# Substitutions in a minibinder directed at an enterobacterial outer membrane protein

The target, an outer membrane protein from Enterobacteriaceae, was represented by this sequence: MNRTSPHYFRPLSTFLIDICLDICPPVMAAFTTNVIGVVNDETVDGVQKVDERGTTNNTHIINHGQQEVYGGISNSSIIETGGEQLVSIHADINGQANNTTINGGRQSIEYGGISTGTIIESGNQYVHKGGTSNDTTN

The starting design was a 68-residue minibinder: QREAKIRRERFMIKAFRYLDENDIDIDVPDEFSENLEGFEEIFLDFVKSNSSSPKAKAFYEYVLKLLQ

Co-folded model of the target and the binder:
């Protein structure tokens, strides 16, 4: 299925927005977002920040996209080739990634990050000093 | 304070990621945590004292940049 998502044509940087906007419909840049509350079924090809105010469900991380779970909660994310999920502490709150599927991408469990139930289809999980990984299946 | 603790958390995340990604052979004691008063300066001194190899020296320089 197509994971390029129904994104507004901003594949690169803000500097390139004018090229895409003039040729394509007006789009909103999603290169960096901050999740507050619950966000479902997003496709991330930029930076999605999930701190203690946010929870994501069913996020697809593609094309050099990054989900930064810094004190927040990420449930059932899928990390495709080129994508990365980073999980760490923020403001004394341990970031949590639950039931992540690594499908070609990379999950990095950093200081104070906790992953539980990660499934590695392909790609890599890295657990750095101070990170915790529970029940990873390869 | 909260902001200082968050800065320390970010510093630790970056430093420990560098350690792992570059296979730096420095055994960091467990008392190095975000709750340690003066952590950044104490950690910098610890790394300097253990920076005998080229990789460890590179890590020391990286830690210096993080504190700037």
């Amino acid at each position: 299925m197509n994971r390029t998502s129904p994104h507004y044509f901003r594949p690169l940087s803000t500097f390139l927005i004018d090229i895409c906007l003039d040729i394509c419909p007006p789009v909103m840049a999603a290169f960096t977002t901050n999740v507050i509350g619950v966000v479902n079924d997003e496709t991330v090809d930029g930076v999605q920040k999930v701190d203690e105010r946010g929870t994501t469900n069913n996020t697809h991380i593609i094309n050099h996209g990054q989900q930064e779970v810094y004190g927040g909660i990420s449930n059932s994310s899928i990390i495709e080739t080129g994508g990365e999920q980073l999980v760490s502490i923020h403001a004394d709150i341990n970031g949590q990634a639950n039931n992540t599927t690594i499908n070609g991408g990379r999950q990095s469990i950093e200081y104070g990050g906790i992953s539980t139930g990660t499934i590695i289809e392909s790609g890599n999980q890295y657990v750095h000093k101070g990170g915790t990984s529970n029940d990873t299946t390869n | 304070q909260r902001e200082a603790k968050i800065r320390r958390e970010r510093f630790m995340i970056k430093a420990f990621r560098y350690l792992d990604e570059n296979d730096i052979d420095i055994d960091v004691p467990d008392e190095f945590s975000e709750n340690l008063e003066g952590f950044e300066e104490i950690f910098l001194d610890f790394v300097k004292s253990n920076s005998s190899s080229p990789k460890a020296k590179a890590f020391y320089e990286y830690v210096l940049k993080l504190l700037q």

The site on the target comprised the strand residues Ser88, Ile89 and Arg106 and loops bearing Glu52, His90, Ala91, Asp92, Glu110, Tyr111, His128 and Lys129. The binder faced it mainly through its first helix. All structures were modelled, and binding effects were predicted from them rather than measured. Each mutant was built from, and compared with, the best design so far, termed the parent.

## 1. Methionine 12 to leucine, arginine 17 to threonine

In the binder's first helix, Met12 lay against target Tyr111, and Arg17 formed a salt bridge with target Glu110. Together, the substitutions improved predicted binding, and the mutant became the parent. Leu12 kept the tyrosine contact, as suits a hydrophobic side chain, while Thr17 exchanged the salt bridge for contact with target His128. Their contributions could not be separated.

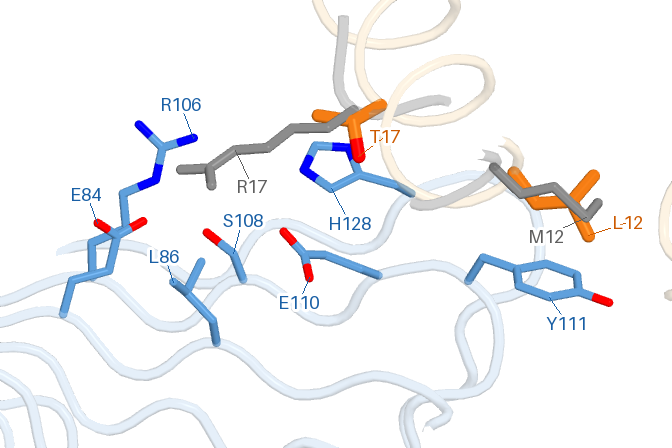
Methionine 12 to leucine and arginine 17 to threonine near target Glu110, Tyr111 and His128, with old side chains gray, new ones orange and target residues blue. Only one of the repeated predictions is pictured each time, with dashes for its possible hydrogen bonds; only those that persist from model to model count as bonds in the text.

## 2. Aspartate 20 to isoleucine

Further along the helix, Asp20 rested on target His128 and hydrogen-bonded to the backbone of target Lys129. Predicted binding moved sharply downward, and the mutant could not be placed reliably. A branched hydrophobic side chain may have fitted poorly against this polar loop.

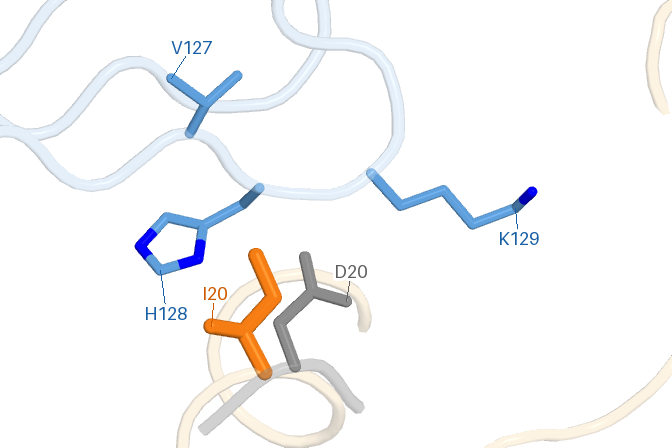
Aspartate 20 to isoleucine, overlaid on the parent's pose beside target His128 and Lys129.

## 3. Aspartate 20 to glycine

The same aspartate, adjoining target His128 and Lys129, next lost its side chain altogether. Against the parent, this mutant was predicted to be stronger, and it was carried forward. Gly20 only grazed His128, and binder Glu21 lost its contact with that histidine, so contacts did not explain the gain. Since the hydrogen bond proved dispensable, isoleucine had more probably suffered from its shape.

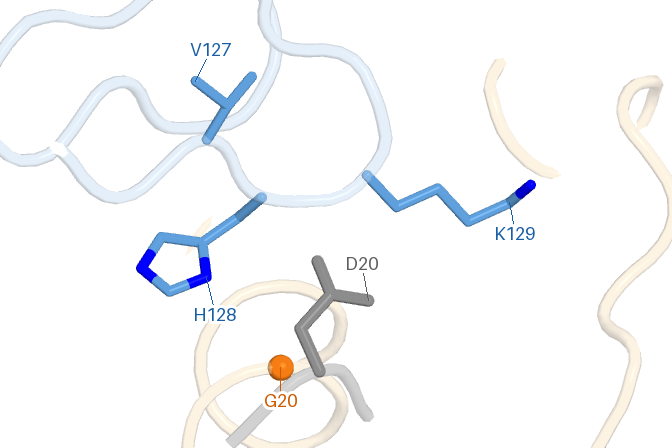
Aspartate 20 to glycine beside target Val127, His128 and Lys129.

## 4. Glutamate 9 to glutamine, phenylalanine 16 to tyrosine

Binder Glu9 lay along target Ile89, His90 and Ala91 and hydrogen-bonded to the backbone of Ala91 and Asp92, despite the latter's like charge. Binder Phe16 met target Tyr111 and Lys129. So substituted, the binder was expected to bind far less strongly, and no dependable pose emerged. Glutamine may have accepted the backbone hydrogen bonds less well, or the added hydroxyl may have crowded the interface.

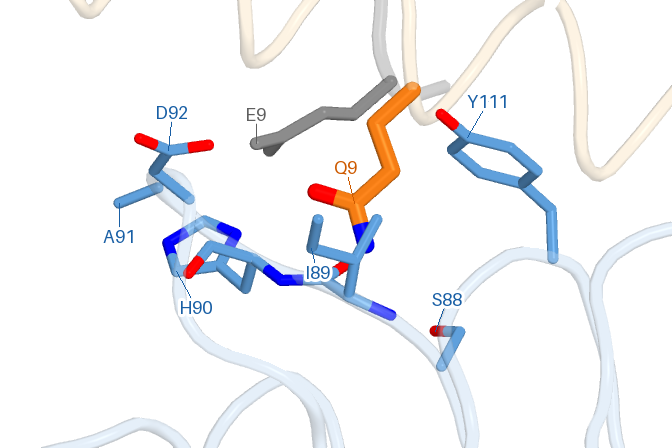
Glutamate 9 to glutamine, overlaid on the parent's pose beside target His90, Ala91 and Asp92.

## 5. Glutamate 9 to leucine, glutamate 21 to arginine, glutamate 34 to methionine

Glu9 engaged the target backbone, Glu21 paired with target Arg106, and Glu34, in the second helix, brushed target Tyr111. Relative to the parent, these substitutions made the modelled interaction much weaker and left its geometry uncertain. Leucine's side chain cannot hydrogen-bond, and Arg21 would face another positive charge; either could have contributed.

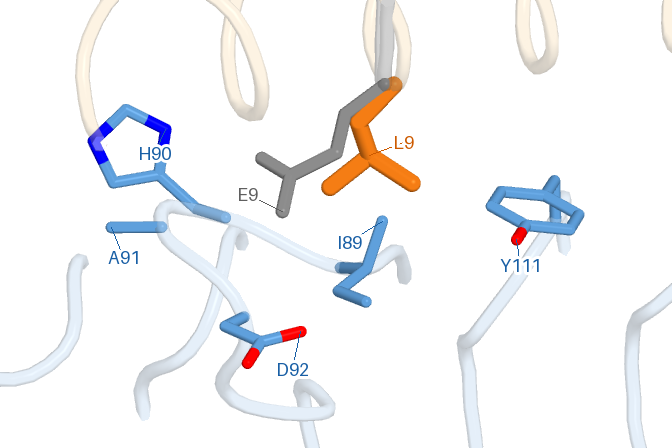
Glutamate 9 to leucine, superimposed on the parent's pose near target Ile89 to Asp92.

## 6. Glutamate 9 to leucine, arginine 10 to tyrosine

Here the backbone-binding Glu9 was replaced along with Arg10, which only skimmed target Tyr70. The resulting mutant was predicted to be by far the weaker binder, with no settled placement. Loss of the glutamate's hydrogen bonds was again plausible, although the tyrosine's bulk could not be excluded.

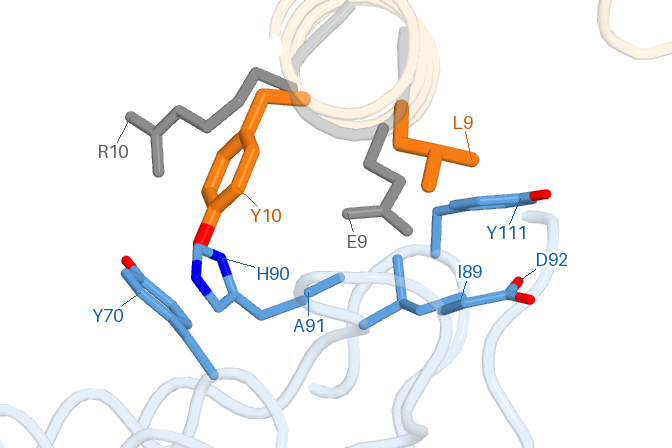
Glutamate 9 to leucine and arginine 10 to tyrosine, overlaid on the parent's pose near target Tyr70 and Ile89 to Asp92.

## 7. Phenylalanine 11 to isoleucine, phenylalanine 32 to leucine

Neither phenylalanine, in the binder's first and second helices respectively, touched the target consistently. The pair of substitutions improved predicted binding and was retained. The new residues made no steady target contact either, so any benefit was presumably indirect, perhaps through the binder's own packing.

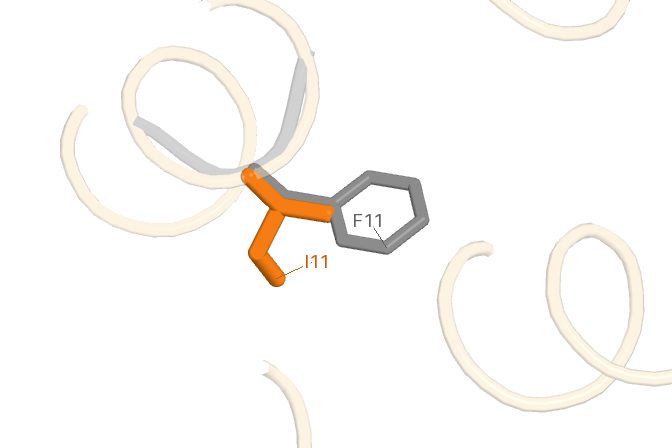
Phenylalanine 11 to isoleucine, with no target residue near enough to be drawn.

## 8. Arginine 8 to leucine, phenylalanine 16 to aspartate

Binder Arg8 made marginal contact with target Tyr111, whereas Phe16 leaned on both that tyrosine and target Lys129. The direction of predicted binding was steeply downward, and no credible pose was obtained. Exchanging an aromatic ring for a short carboxylate probably removed useful packing, though this change was not tested alone.

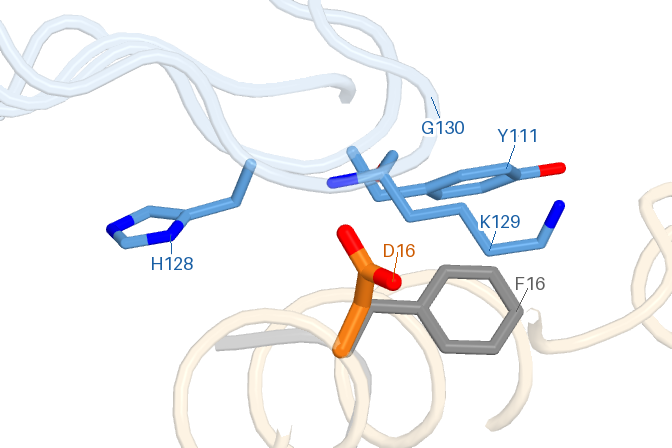
Phenylalanine 16 to aspartate, overlaid on the parent's pose beside target Tyr111 and Lys129.

## 9. Lysine 5 to arginine, arginine 8 to proline, glutamate 9 to aspartate

Binder Lys5 lay against target Asp92 in a salt bridge, Arg8 grazed target Tyr111, and Glu9 held the target backbone. Compared with the parent, the mutant was computed to be far weaker, and its position was unresolved. Proline may have disrupted the helix, and aspartate may have been too short to replace glutamate.

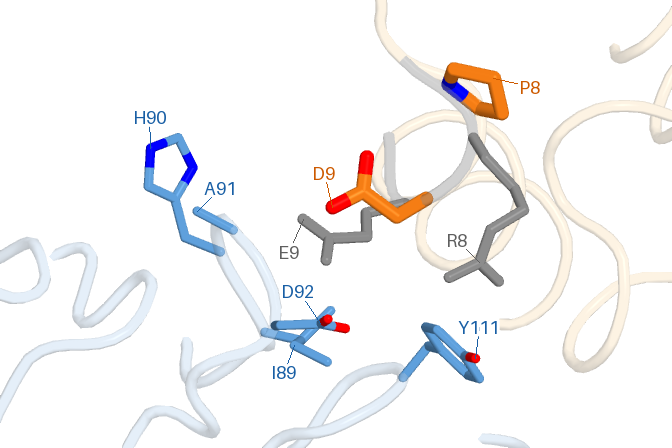
Arginine 8 to proline and glutamate 9 to aspartate, overlaid on the parent's pose near target Ala91, Asp92 and Tyr111.

## 10. Glutamate 9 to aspartate, valine 28 to alanine, serine 33 to aspartate

Glu9 bonded to target Ala91 and Asp92. Binder Val28, in a loop, and Ser33, in the second helix, touched target Lys129 and Tyr111 respectively, each adding a backbone hydrogen bond. With all three replaced, the binder was expected to bind much less strongly. The pose shifted, and Ala28 and Asp33 scarcely reached their partners. Asp9 lost the hydrogen bonds but remained near Asp92, probably leaving repulsion uncompensated.

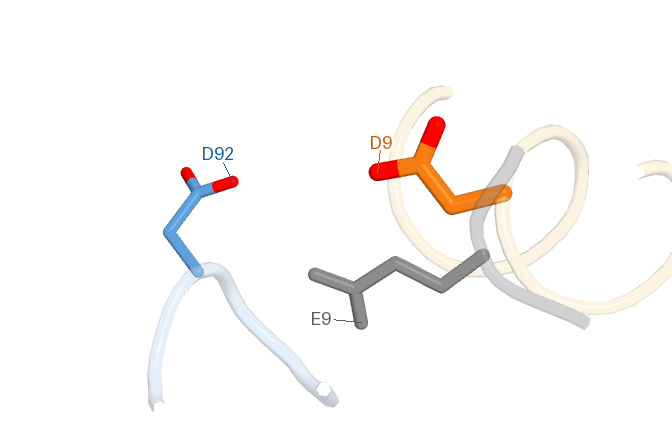
Glutamate 9 to aspartate near target Asp92, with the parent laid onto the mutant's pose.

## 11. Lysine 5 to arginine, aspartate 45 to glutamate

Lys5 both rested on and paired with target Asp92, while Asp45, in the binder's third helix, had no regular target partner. These conservative substitutions made the predicted interaction much weaker than the parent's. Arg5 kept the salt bridge without the close packing, and Glu45 gained no contact. Such small differences did not account for so large a loss.

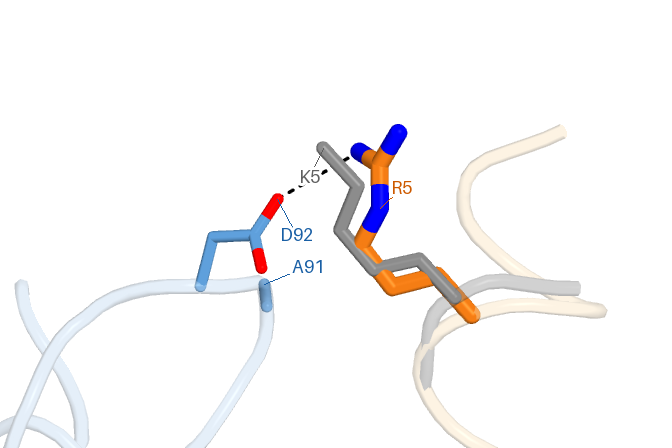
Lysine 5 to arginine beside target Ala91 and Asp92.

## 12. Arginine 2 to glutamate

Near the binder's amino terminus, Arg2 formed a salt bridge with target Glu52. The charge-reversed mutant was predicted to be neither appreciably stronger nor weaker, and the parent was kept. Glu2 lost the bridge and merely brushed target Ala91, suggesting that this peripheral ion pair contributed little.

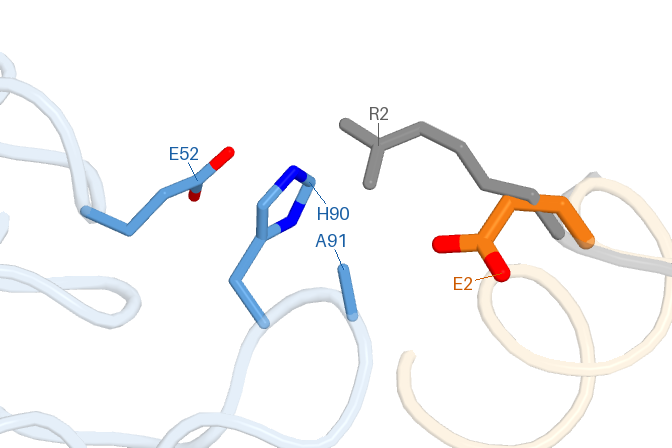
Arginine 2 to glutamate near target Glu52, His90 and Ala91.

## 13. Threonine 17 to arginine

Binder Thr17, which sat against target His128, was returned to its original identity. The reversion hardly moved predicted binding and was not adopted. Arg17 regained the salt bridge with target Glu110, so the two contacts appeared interchangeable. This hinted that Leu12 underlay the first mutant's gain, although the background had since changed.

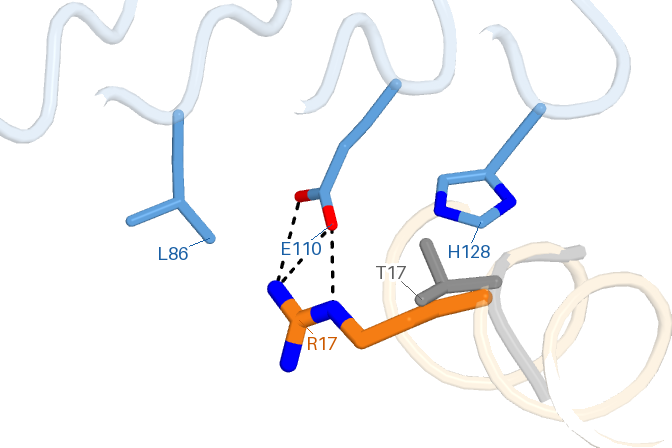
Threonine 17 to arginine near target Leu86, Glu110 and His128.

## 14. Glutamate 9 to phenylalanine, phenylalanine 16 to aspartate, threonine 17 to tyrosine

Glu9 engaged target Ile89 to Asp92, Phe16 met target Tyr111 and Lys129, and Thr17 touched target His128. Predicted binding fell steeply, with no trustworthy pose. The mutant probably sacrificed both backbone hydrogen bonding and aromatic packing, but the individual effects were inseparable.

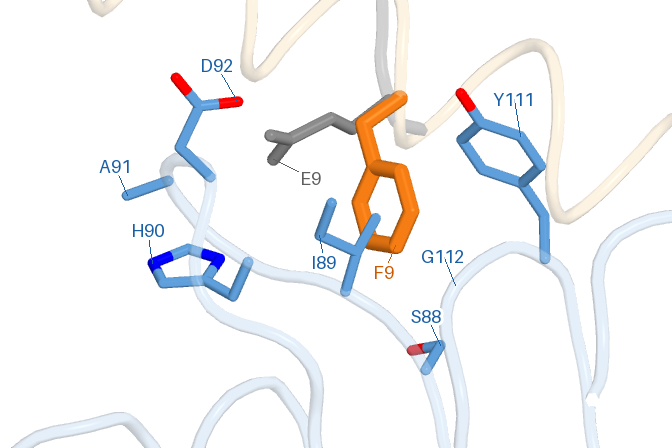
Glutamate 9 to phenylalanine, superimposed on the parent's pose near target Ser88 to Asp92 and Tyr111.

## 15. Lysine 5 to arginine, serine 33 to isoleucine, alanine 58 to glutamate

Lys5 paired with target Asp92, Ser33 contacted target Tyr111, and Ala58, in the binder's fourth helix, had no stable target contact. Against the parent, the mutant was predicted to be stronger, and it became the new parent. Arg5 kept the salt bridge, Glu58 found no target partner, and Ile33 lay against Tyr111 without the backbone hydrogen bond. Hydrophobic contact with the ring may have helped, but no substitution was isolated. Arg5 had now accompanied both gain and loss, implying that its companions mattered.

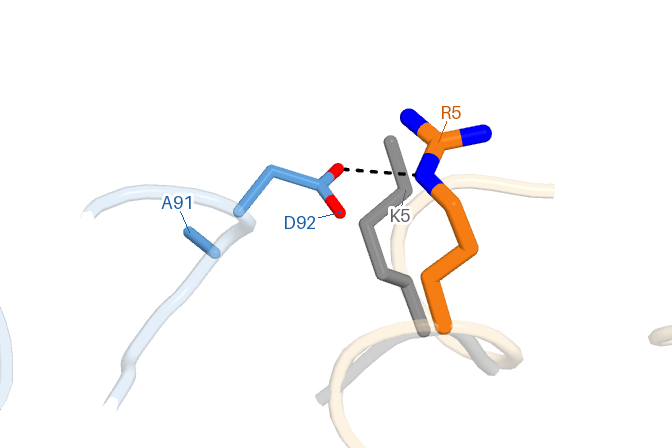
Lysine 5 to arginine, shown with target Ala91 and Asp92.

## 16. Isoleucine 13 to lysine, glutamate 21 to arginine

Binder Ile13 nestled among target Ser88, Glu110 and Tyr111, and Glu21 paired with target Arg106. Thus altered, the binder was expected to bind far less strongly. Lys13 retained only Ser88, adding a hydrogen bond, while Arg21 bridged to target Glu84 but stayed close to Arg106. Binder Thr17 and Ile33 also lost their contacts with target His128 and Tyr111. Reduced packing and charge repulsion probably outweighed the new polar interactions.

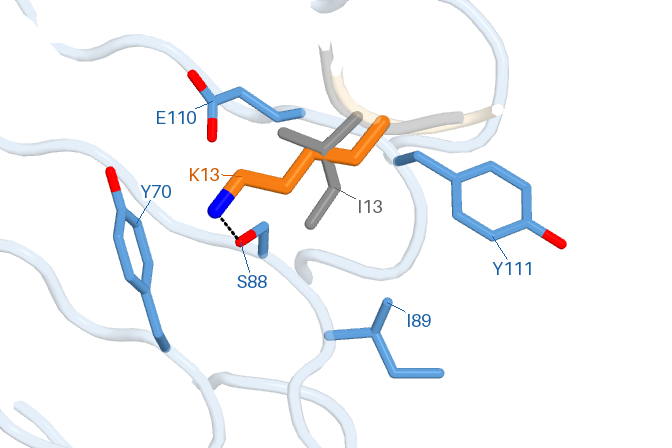
Isoleucine 13 to lysine among target Ser88, Glu110 and Tyr111.

## 17. Arginine 10 to glutamine, isoleucine 13 to phenylalanine, glutamate 21 to glycine

In this parent, Arg10 skimmed target His90, Ile13 sat between target Ser88, Glu110 and Tyr111, and Glu21 bridged to target Arg106. The substitutions made the computed interaction much weaker, leaving no well-defined pose. Phenylalanine may have been too large, and glycine could not supply the salt bridge.

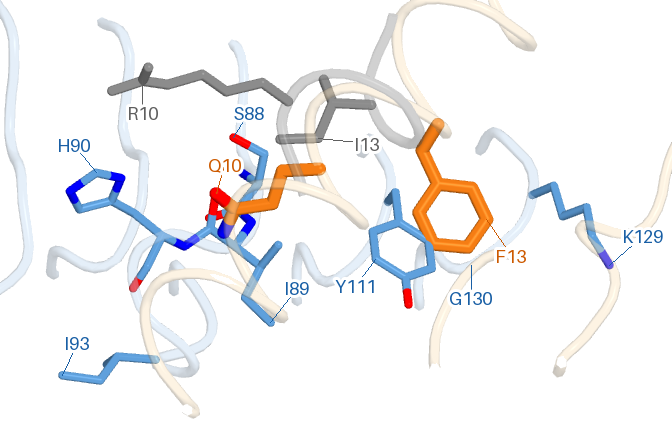
Arginine 10 to glutamine and isoleucine 13 to phenylalanine, overlaid on the parent's pose near target Ser88, His90 and Tyr111.

## 18. Arginine 5 to lysine, glutamate 21 to leucine

Binder Arg5 and Glu21 formed salt bridges with target Asp92 and Arg106 respectively. This mutant was predicted to be much the weaker binder and could not be positioned with confidence. Because lysine had served in earlier parents, loss of the Glu21 charge was the likelier cause.

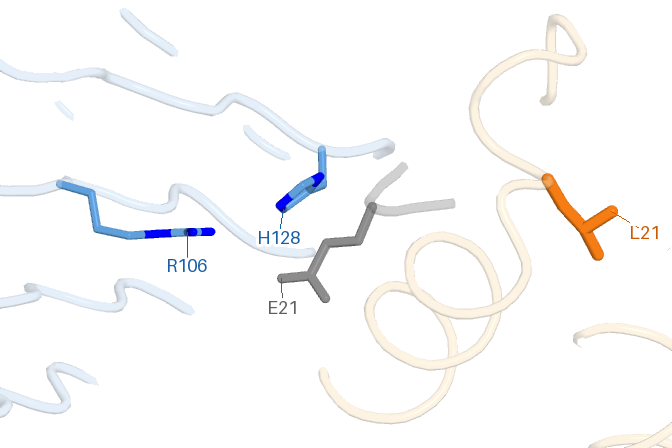
Glutamate 21 to leucine, overlaid on the parent's pose beside target Arg106 and His128.

## The final design and the preferences of the site

The best design was mutant 15: QREARIRRERILIKAFTYLGENDIDIDVPDELIENLEGFEEIFLDFVKSNSSSPKAKEFYEYVLKLLQ

It differed from the start by Arg5, Ile11, Leu12, Thr17, Gly20, Leu32, Ile33 and Glu58. Its predicted binding was far better, and its interface was modelled with confidence.

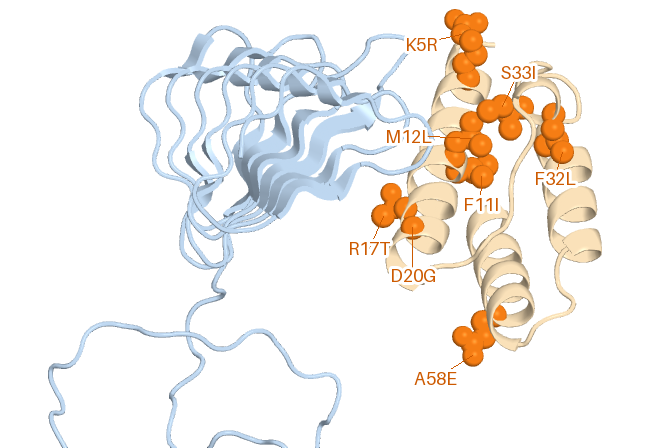
The final complex, with the target pale blue, the binder pale orange and side chains that differ from the start as orange spheres.

The predictions favored a hydrophobic face around target Tyr111, supplied by binder Leu12, Ile13, Phe16 and Ile33, with Ile6 against target His90 and Ala91. They also favored glutamate at position 9, apparently for its ability to reach the backbone of target Ala91 and Asp92. Complementary charges flanked this face, with binder Arg5, Glu21 and Asp30 meeting target Asp92, Arg106 and Lys129 respectively; the backbone of binder Val28 also bonded to Lys129. Glycine was preferred at position 20, whereas position 2 tolerated charge reversal and position 17 accepted threonine or arginine.

The predictions disfavored isoleucine at binder position 20 and every mutant that replaced Glu9, Ile13, Phe16 or Glu21. Although those four were never changed singly, the pattern favored keeping both glutamates, a medium-sized aliphatic side chain at 13 and phenylalanine at 16.